The target is small ribosomal subunit protein uS9.

Target sequence: MKPLVQTTGRRKSAIARVRFRAGEGKITVNGRTVEDYFPNDTHRMILTEPLRVAEAADRYDIDATMDGGGPTGQAGAMRLGIARGLAELDPEDRAALKQAGFLTRDARAKESKKYGLKKARKAPQYSKR

Starting binder: SEEEERERRAVDRLSYRIARRHIIRAIRRGLRDGRPKSAEEYREIFEELYPKMRAFFLGRLEQ

In silico complex, binder last:
């Protein structure tokens, strides 16, 4: 079955290839449930953030293929792929996704509307990351 | 085929949900700004938007 869109998200060495279909909110990763692939609640919260912003948690079935990186990078890569797909499938969601920082590979370098987060990332003025 | 028909119904449902959401947002903006449209005007916007969304999603399935 052909997807409505396929997007790519990247973070560190992780690559997520994300496919969207009209559906009811099922998420699979590398052929496994999202709960099985990402047992850590924090990773699942990260990758689903764009769905909450777009109020699209039950709108699409999402199938992702993950390559490279560790779980945190993969969750971030998948978040970017999901955000790009949402913005492409409904352009009205693009502004909110952009303002939340989900449409850039380096969300920490872009303006964050979540008060205080930008300062936390910039607090080390010592040039090492 | 039965799978193709199920897929078309899913696209119809998706298109309706998105168009409805756009109208709800438009109603809220109009009320907030003190410039609401009539019910008929919002209905006309929905009637124009829904088939465009449906054509958009169906077109992606052909690509």
């Amino acid at each position: 079955m052909k997807p409505l869109v396929q997007t790519t998200g990247r973070r560190k060495s992780a690559i997520a290839r994300v496919r969207f279909r009209a559906g009811e909110g099922k998420i699979t990763v590398n052929g496994r449930t999202v709960e099985d692939y990402f047992p850590n609640d924090t990773h699942r919260m990260i990758l689903t953030e764009p769905l909450r912003v777009a109020e699209a948690a039950d709108r699409y079935d999402i199938d992702a293929t993950m390559d490279g990186g560790g779980p945190t990078g993969q969750a971030g890569a998948m978040r970017l792929g999901i955000a790009r797909g949402l913005a492409e499938l409904d352009p009205e969601d693009r502004a909110a996704l952009k303002q939340a920082g989900f449409l850039t590979r380096d969300a920490r370098a872009k303006e964050s509307k979540k008060y205080g987060l930008k300062k936390a990332r910039k607090a080390p003025q010592y040039s090492k990351r | 085929s039965e799978e193709e028909e199920r897929e078309r119904r899913a696209v119809d449902r998706l298109s309706y949900r998105i168009a409805r959401r756009h109208i709800i947002r438009a109603i809220r903006r109009g009320l907030r700004d003190g410039r609401p449209k009539s019910a008929e005007e919002y209905r006309e916007i929905f009637e124009e938007l829904y088939p465009k969304m449906r054509a958009f999603f169906l077109g992606r399935l052909e690509q």

Every structure and binding outcome here comes from computation rather than experiment.

## Mutant 1

Does a binder with arginine in place of His22 and glutamate in place of Lys52 give the target a stronger predicted partner? No, an equivalent one, so the starting binder remains the working design. Arg22 trades a hydrogen bond to target Asp90 for salt bridges with target Asp90 and Glu92, suggesting that either side chain suits this acidic patch. Position 52 makes no lasting contact either way.

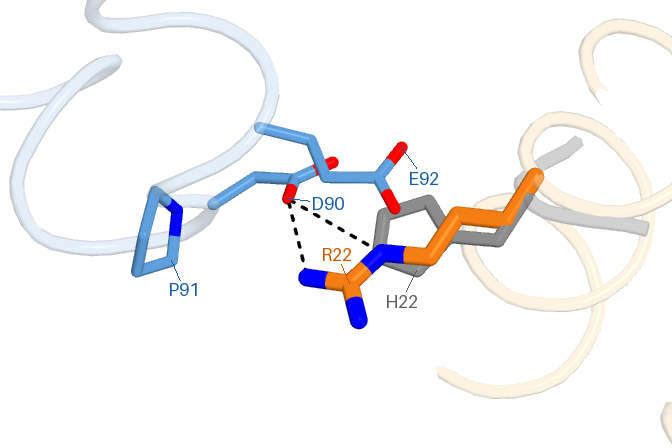
Arginine in place of His22 beside target Asp90 and Glu92, with the old side chain gray, the new one orange and target residues blue. Each close-up shows one of several predicted models, with close polar atoms joined by dashes; some don't hold up in repeat predictions, and the text doesn't count them.

## Mutant 2

With lysine in place of Ala10 and isoleucine in place of Arg13, does predicted binding match, exceed or fall short of the working design's? It matches, and neither mutation is kept. Lys10 rests more fully against target Ala22, while Ile13 gives up a salt bridge with target Glu24. The effects may cancel, or both may be small.

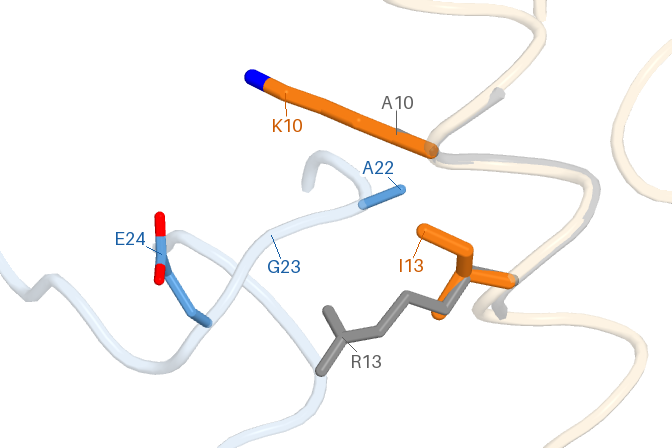
Lysine in place of Ala10 and isoleucine in place of Arg13, near target Ala22 and Glu24.

## Mutant 3

Do aspartate in place of Arg25 and isoleucine in place of Phe57 make a weaker predicted binder? Yes, far weaker, and both are discarded. Asp25 loses the salt bridges with target Glu92 and Asp93, whose charge it now shares. Ile57 only grazes target Leu4, whereas phenylalanine lies against target Leu4 and Leu89. Either loss could be responsible.

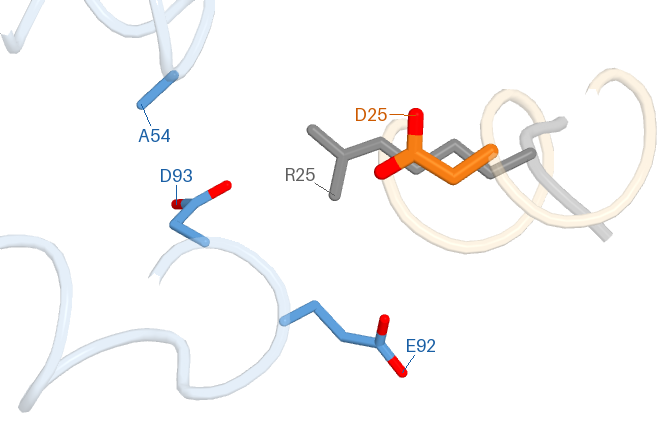
Aspartate in place of Arg25, near target Glu92 and Asp93.

## Mutant 4

With phenylalanine in place of Leu14 and isoleucine in place of Leu61, does predicted binding drop? Yes, steeply, so the working design stands. Leu14 nestles against target Ala22, Arg59 and Tyr60, and Leu61 against target Leu4. The replacements may fit poorly, but the mutant cannot be placed reliably on the target, leaving its contacts unknown.

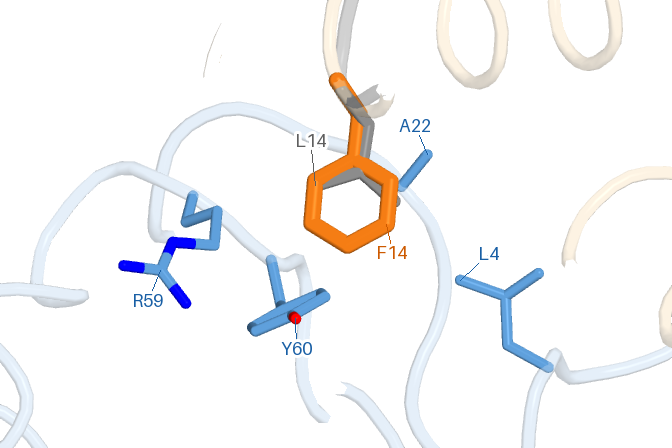
Phenylalanine in place of Leu14, overlaid on the working design's pose near target Ala22, Arg59 and Tyr60.

## Mutant 5

Do valine in place of Arg21 and alanine in place of Glu62 leave predicted affinity unchanged? No, it increases, and this mutant becomes the working design. Arg21 pairs with target Glu55 but sits near the positive target Arg59. Valine only brushes both, plausibly easing repulsion, while binder Arg28 takes over the salt bridge. Ala62 loses a backbone hydrogen bond to target Lys2. Neither mutation's effect is isolated.

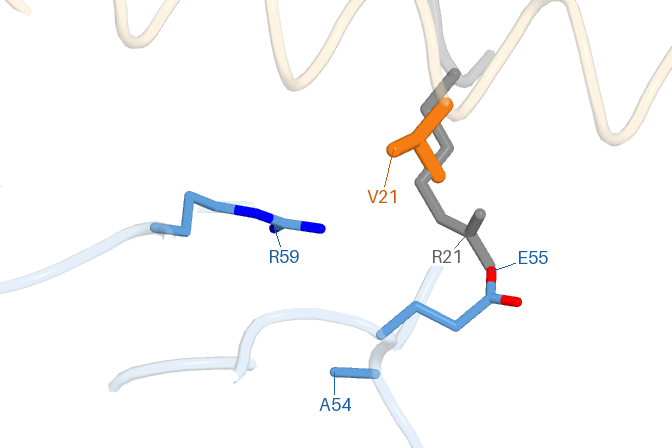
Valine in place of Arg21, near target Glu55 and Arg59.

## Mutant 6

Do glutamate in place of Arg8 and arginine in place of Met53 give the target a stronger predicted partner? Yes, and both join the working design. Methionine scarcely reaches target Leu89, whereas Arg53, on the binder's second helix, hydrogen-bonds to that residue's backbone. This may explain the gain, though Glu8 could contribute even without a steady target contact.

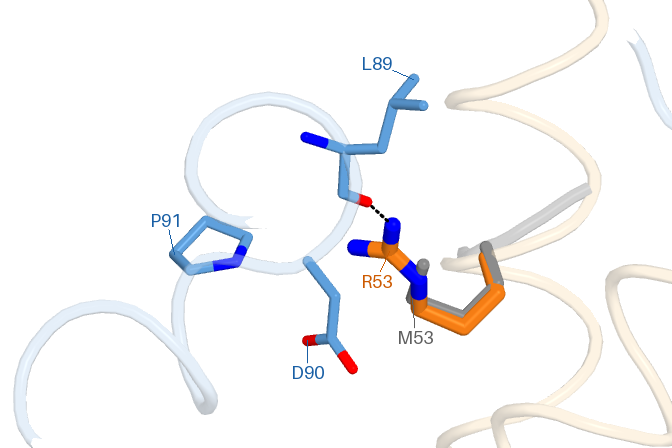
Arginine in place of Met53, near target Leu89 and Pro91.

## Mutant 7

With aspartate in place of Glu7 and isoleucine in place of Leu49, does predicted binding match, exceed or fall short of the working design's? It exceeds it, and both are carried forward. Asp7 still lies against target Met1, and Ile49 just reaches target Glu92. Elsewhere, binder Arg17 gains a salt bridge with target Asp58 while binder Arg25 loses one with target Glu92. These mixed shifts offer no clear explanation.

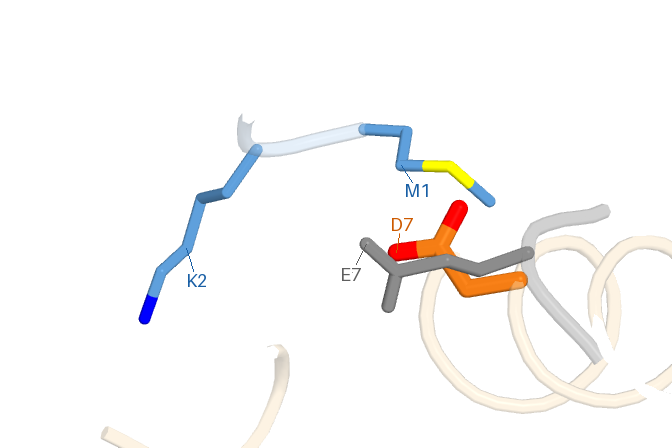
Aspartate in place of Glu7, near target Met1 and Lys2.

## Mutant 8

Is the binder predicted to be weaker with phenylalanine in place of Arg25 and asparagine in place of Phe57? Yes, much weaker, and neither is kept. No trustworthy pose emerges. Phenylalanine cannot reproduce Arg25's salt bridges, now with target Glu55 and Asp93, and polar asparagine probably suits target Leu4 and Leu89 less well than Phe57 does.

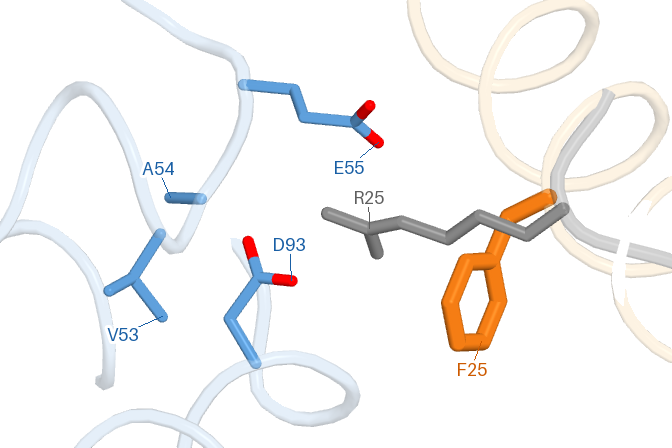
Phenylalanine in place of Arg25, overlaid on the working design's pose near target Glu55 and Asp93.

## Mutant 9

With lysine in place of Arg28 and leucine in place of Arg60, does predicted binding drop? No, it holds steady, and the working design stays. Lys28 loses the salt bridge with target Glu55. Leu60 still leans on target Leu4 but cannot hydrogen-bond to its backbone as arginine does. Neither polar contact appears essential.

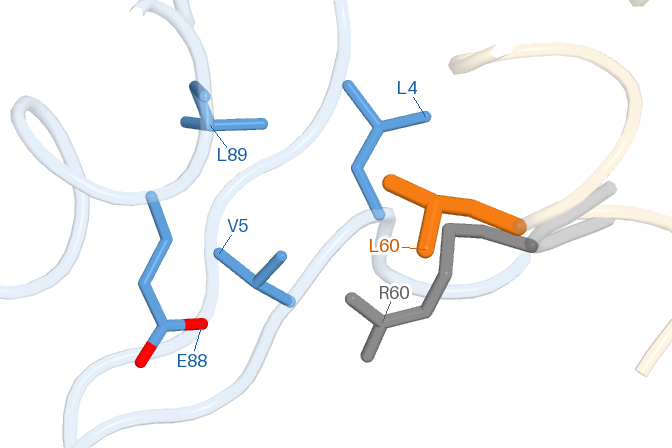
Leucine in place of Arg60, near target Leu4 and Val5.

## Mutant 10

Do alanine in place of Asp7 and arginine in place of His22 leave predicted affinity intact? No, it drops, and both are set aside. Ala7 still touches target Met1, and Arg22 again forms salt bridges with target Asp90 and Glu92. However, binder Arg17 loses its salt bridge with target Asp58, and binder Ile18 its packing against target Asp90, which may outweigh the gains.

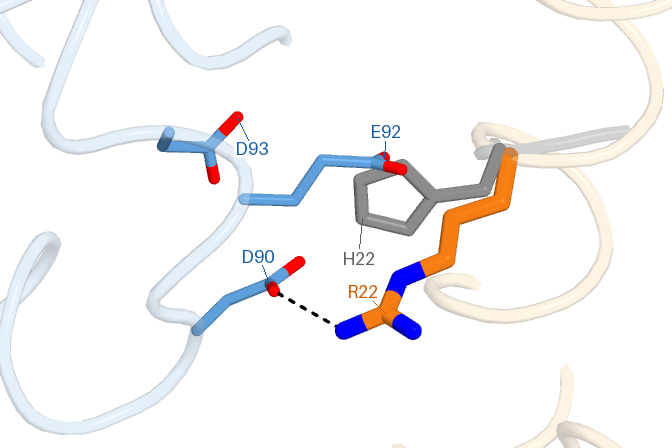
Arginine in place of His22, near target Asp90, Glu92 and Asp93.

## Mutant 11

Do asparagine in place of Asp7 and glutamine in place of Arg60 give the target a stronger predicted partner? No, an equivalent one, so the working design is unchanged. Asn7 stays against target Met1, and Gln60 preserves both the packing and the hydrogen bond with target Leu4. Charge seems dispensable at both positions.

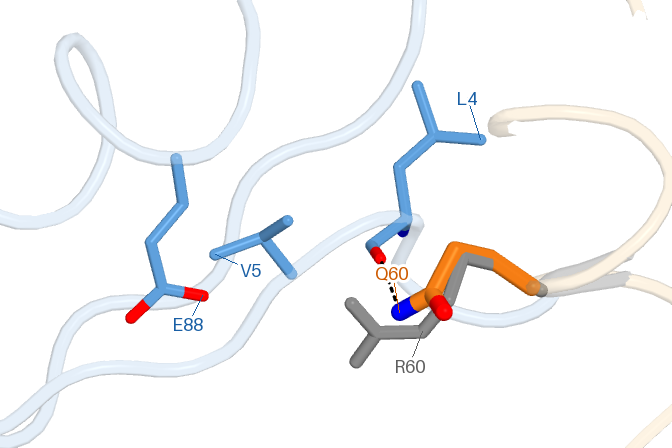
Glutamine in place of Arg60, near target Leu4, Val5 and Glu88.

## Mutant 12

With phenylalanine in place of Asp7 and asparagine in place of Gln63, does predicted binding match, exceed or fall short of the working design's? It falls far short, and neither is adopted. Phe7 retains contact with target Met1, and Asn63 the backbone hydrogen bond to target Lys2. Yet binder Leu14, Arg60 and Leu61 each lose some packing, perhaps because the bulky ring shifts the binder.

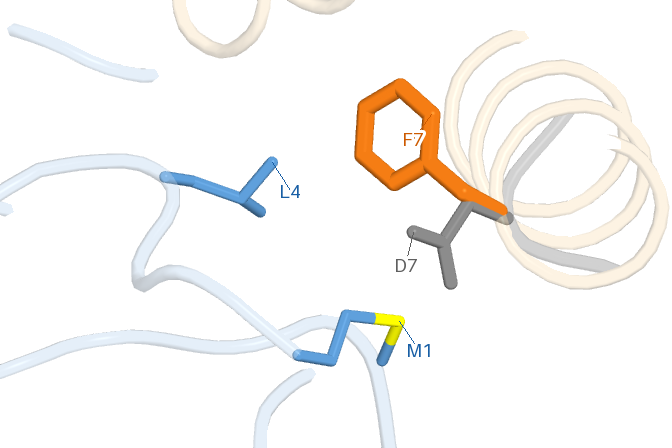
Phenylalanine in place of Asp7, near target Met1 and Leu4.

## Mutant 13

Do leucine in place of Arg13 and serine in place of Leu14 make a weaker predicted binder? Yes, by a wide margin, and both are discarded. Leu13 loses the salt bridge with target Glu24, a loss tolerated in mutant 2. Ser14 gains hydrogen bonds to the target backbone but gives up leucine's packing against target Arg59 and Tyr60, the likelier cause.

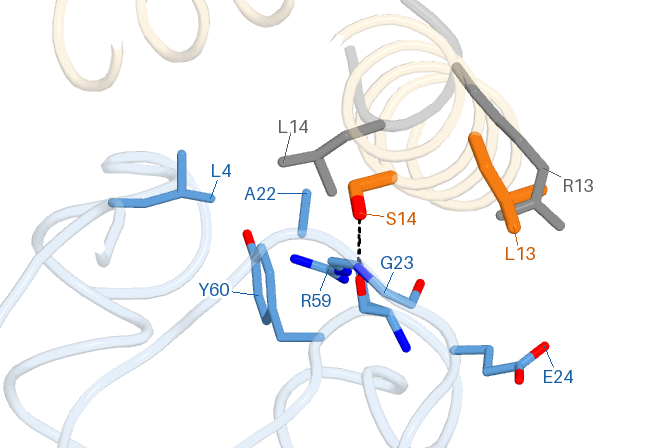
Leucine in place of Arg13 and serine in place of Leu14, near target Glu24, Arg59 and Tyr60.

## Mutant 14

With isoleucine in place of Arg13 and phenylalanine in place of Leu14, does predicted binding drop? Yes, sharply, so the working design stands. The pose is too uncertain to reveal contacts. Because mutant 2 tolerates Ile13 and mutant 4 also carries Phe14, suspicion falls on the ring, probably too large for leucine's space beside target Ala22, Arg59 and Tyr60.

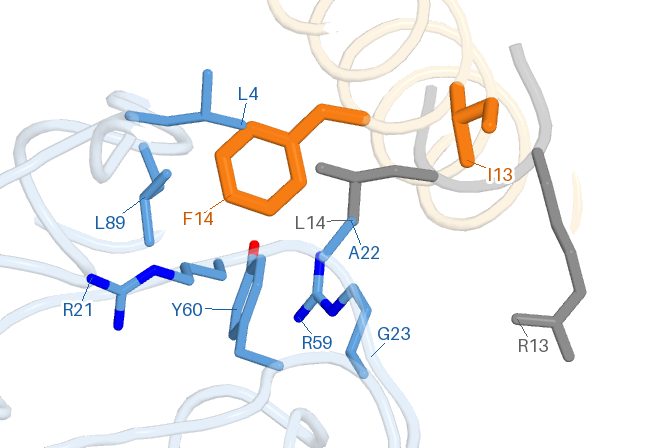
Isoleucine in place of Arg13 and phenylalanine in place of Leu14, overlaid on the working design's pose near target Ala22 and Tyr60.

## Mutant 15

Do leucine in place of Ile18 and valine in place of Phe57 leave predicted affinity intact? No, it plunges, and neither is kept. Leu18 maintains contact with target Arg59 and Asp90, but Val57 loses target Leu89 and only skims target Leu4. The missing ring is the likelier cause, though several polar contacts also rearrange.

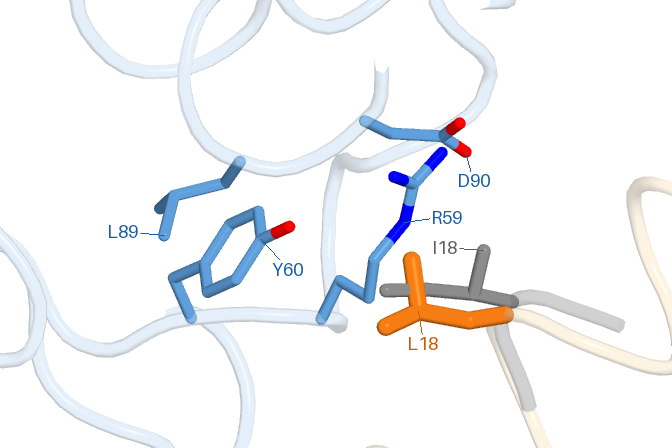
Leucine in place of Ile18, near target Arg59 and Asp90.

## Mutant 16

Do glutamate in place of Asp7 and arginine in place of Val21 give the target a stronger predicted partner? No, a weaker one, and the working design stays. Glu7 still meets target Met1, while Arg21 regains both its salt bridge with target Glu55 and its closeness to target Arg59. Repulsion would fit this result and mutant 5, though Glu7 may share the cost.

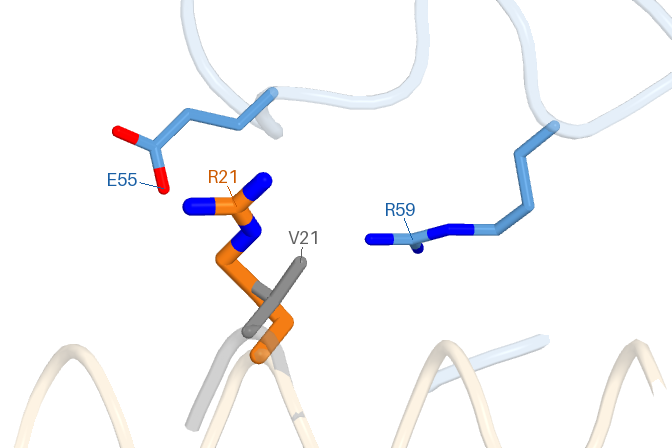
Arginine in place of Val21, near target Glu55 and Arg59.

## What this target wants

The best design is mutant 7, predicted to bind far better than the start. Its accumulated mutations give it Asp7, Glu8, Val21, Ile49, Arg53 and Ala62.

Final binder: SEEEERDERAVDRLSYRIARVHIIRAIRRGLRDGRPKSAEEYREIFEEIYPKRRAFFLGRLAQ

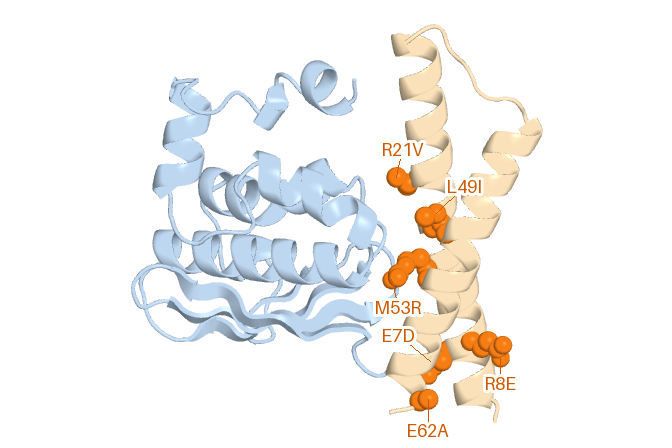
The final complex, with the target pale blue, the binder pale orange and side chains that differ from the start as orange spheres.

The predictions favor two hydrophobic anchors on the binder: Leu14 against target Ala22, Arg59 and Tyr60, and Phe57 against target Leu4 and Leu89. Every mutant replacing either fares far worse, although each carries a second mutation. Binder Ile18 and Leu61 add further packing.

Around these anchors, the favored design meets the target's acidic residues with binder Arg17, His22 and Arg25, and reaches the target backbone with binder Arg53. Binder position 21 appears to prefer a small, uncharged side chain and position 7 a short polar one, while positions 13, 28 and 60 seem more forgiving.

The predictions argue against an aromatic or small polar residue at binder position 14, a smaller one at 57, a bulky ring at 7, losing the positive charge at 25, and placing one at 21 beside target Arg59.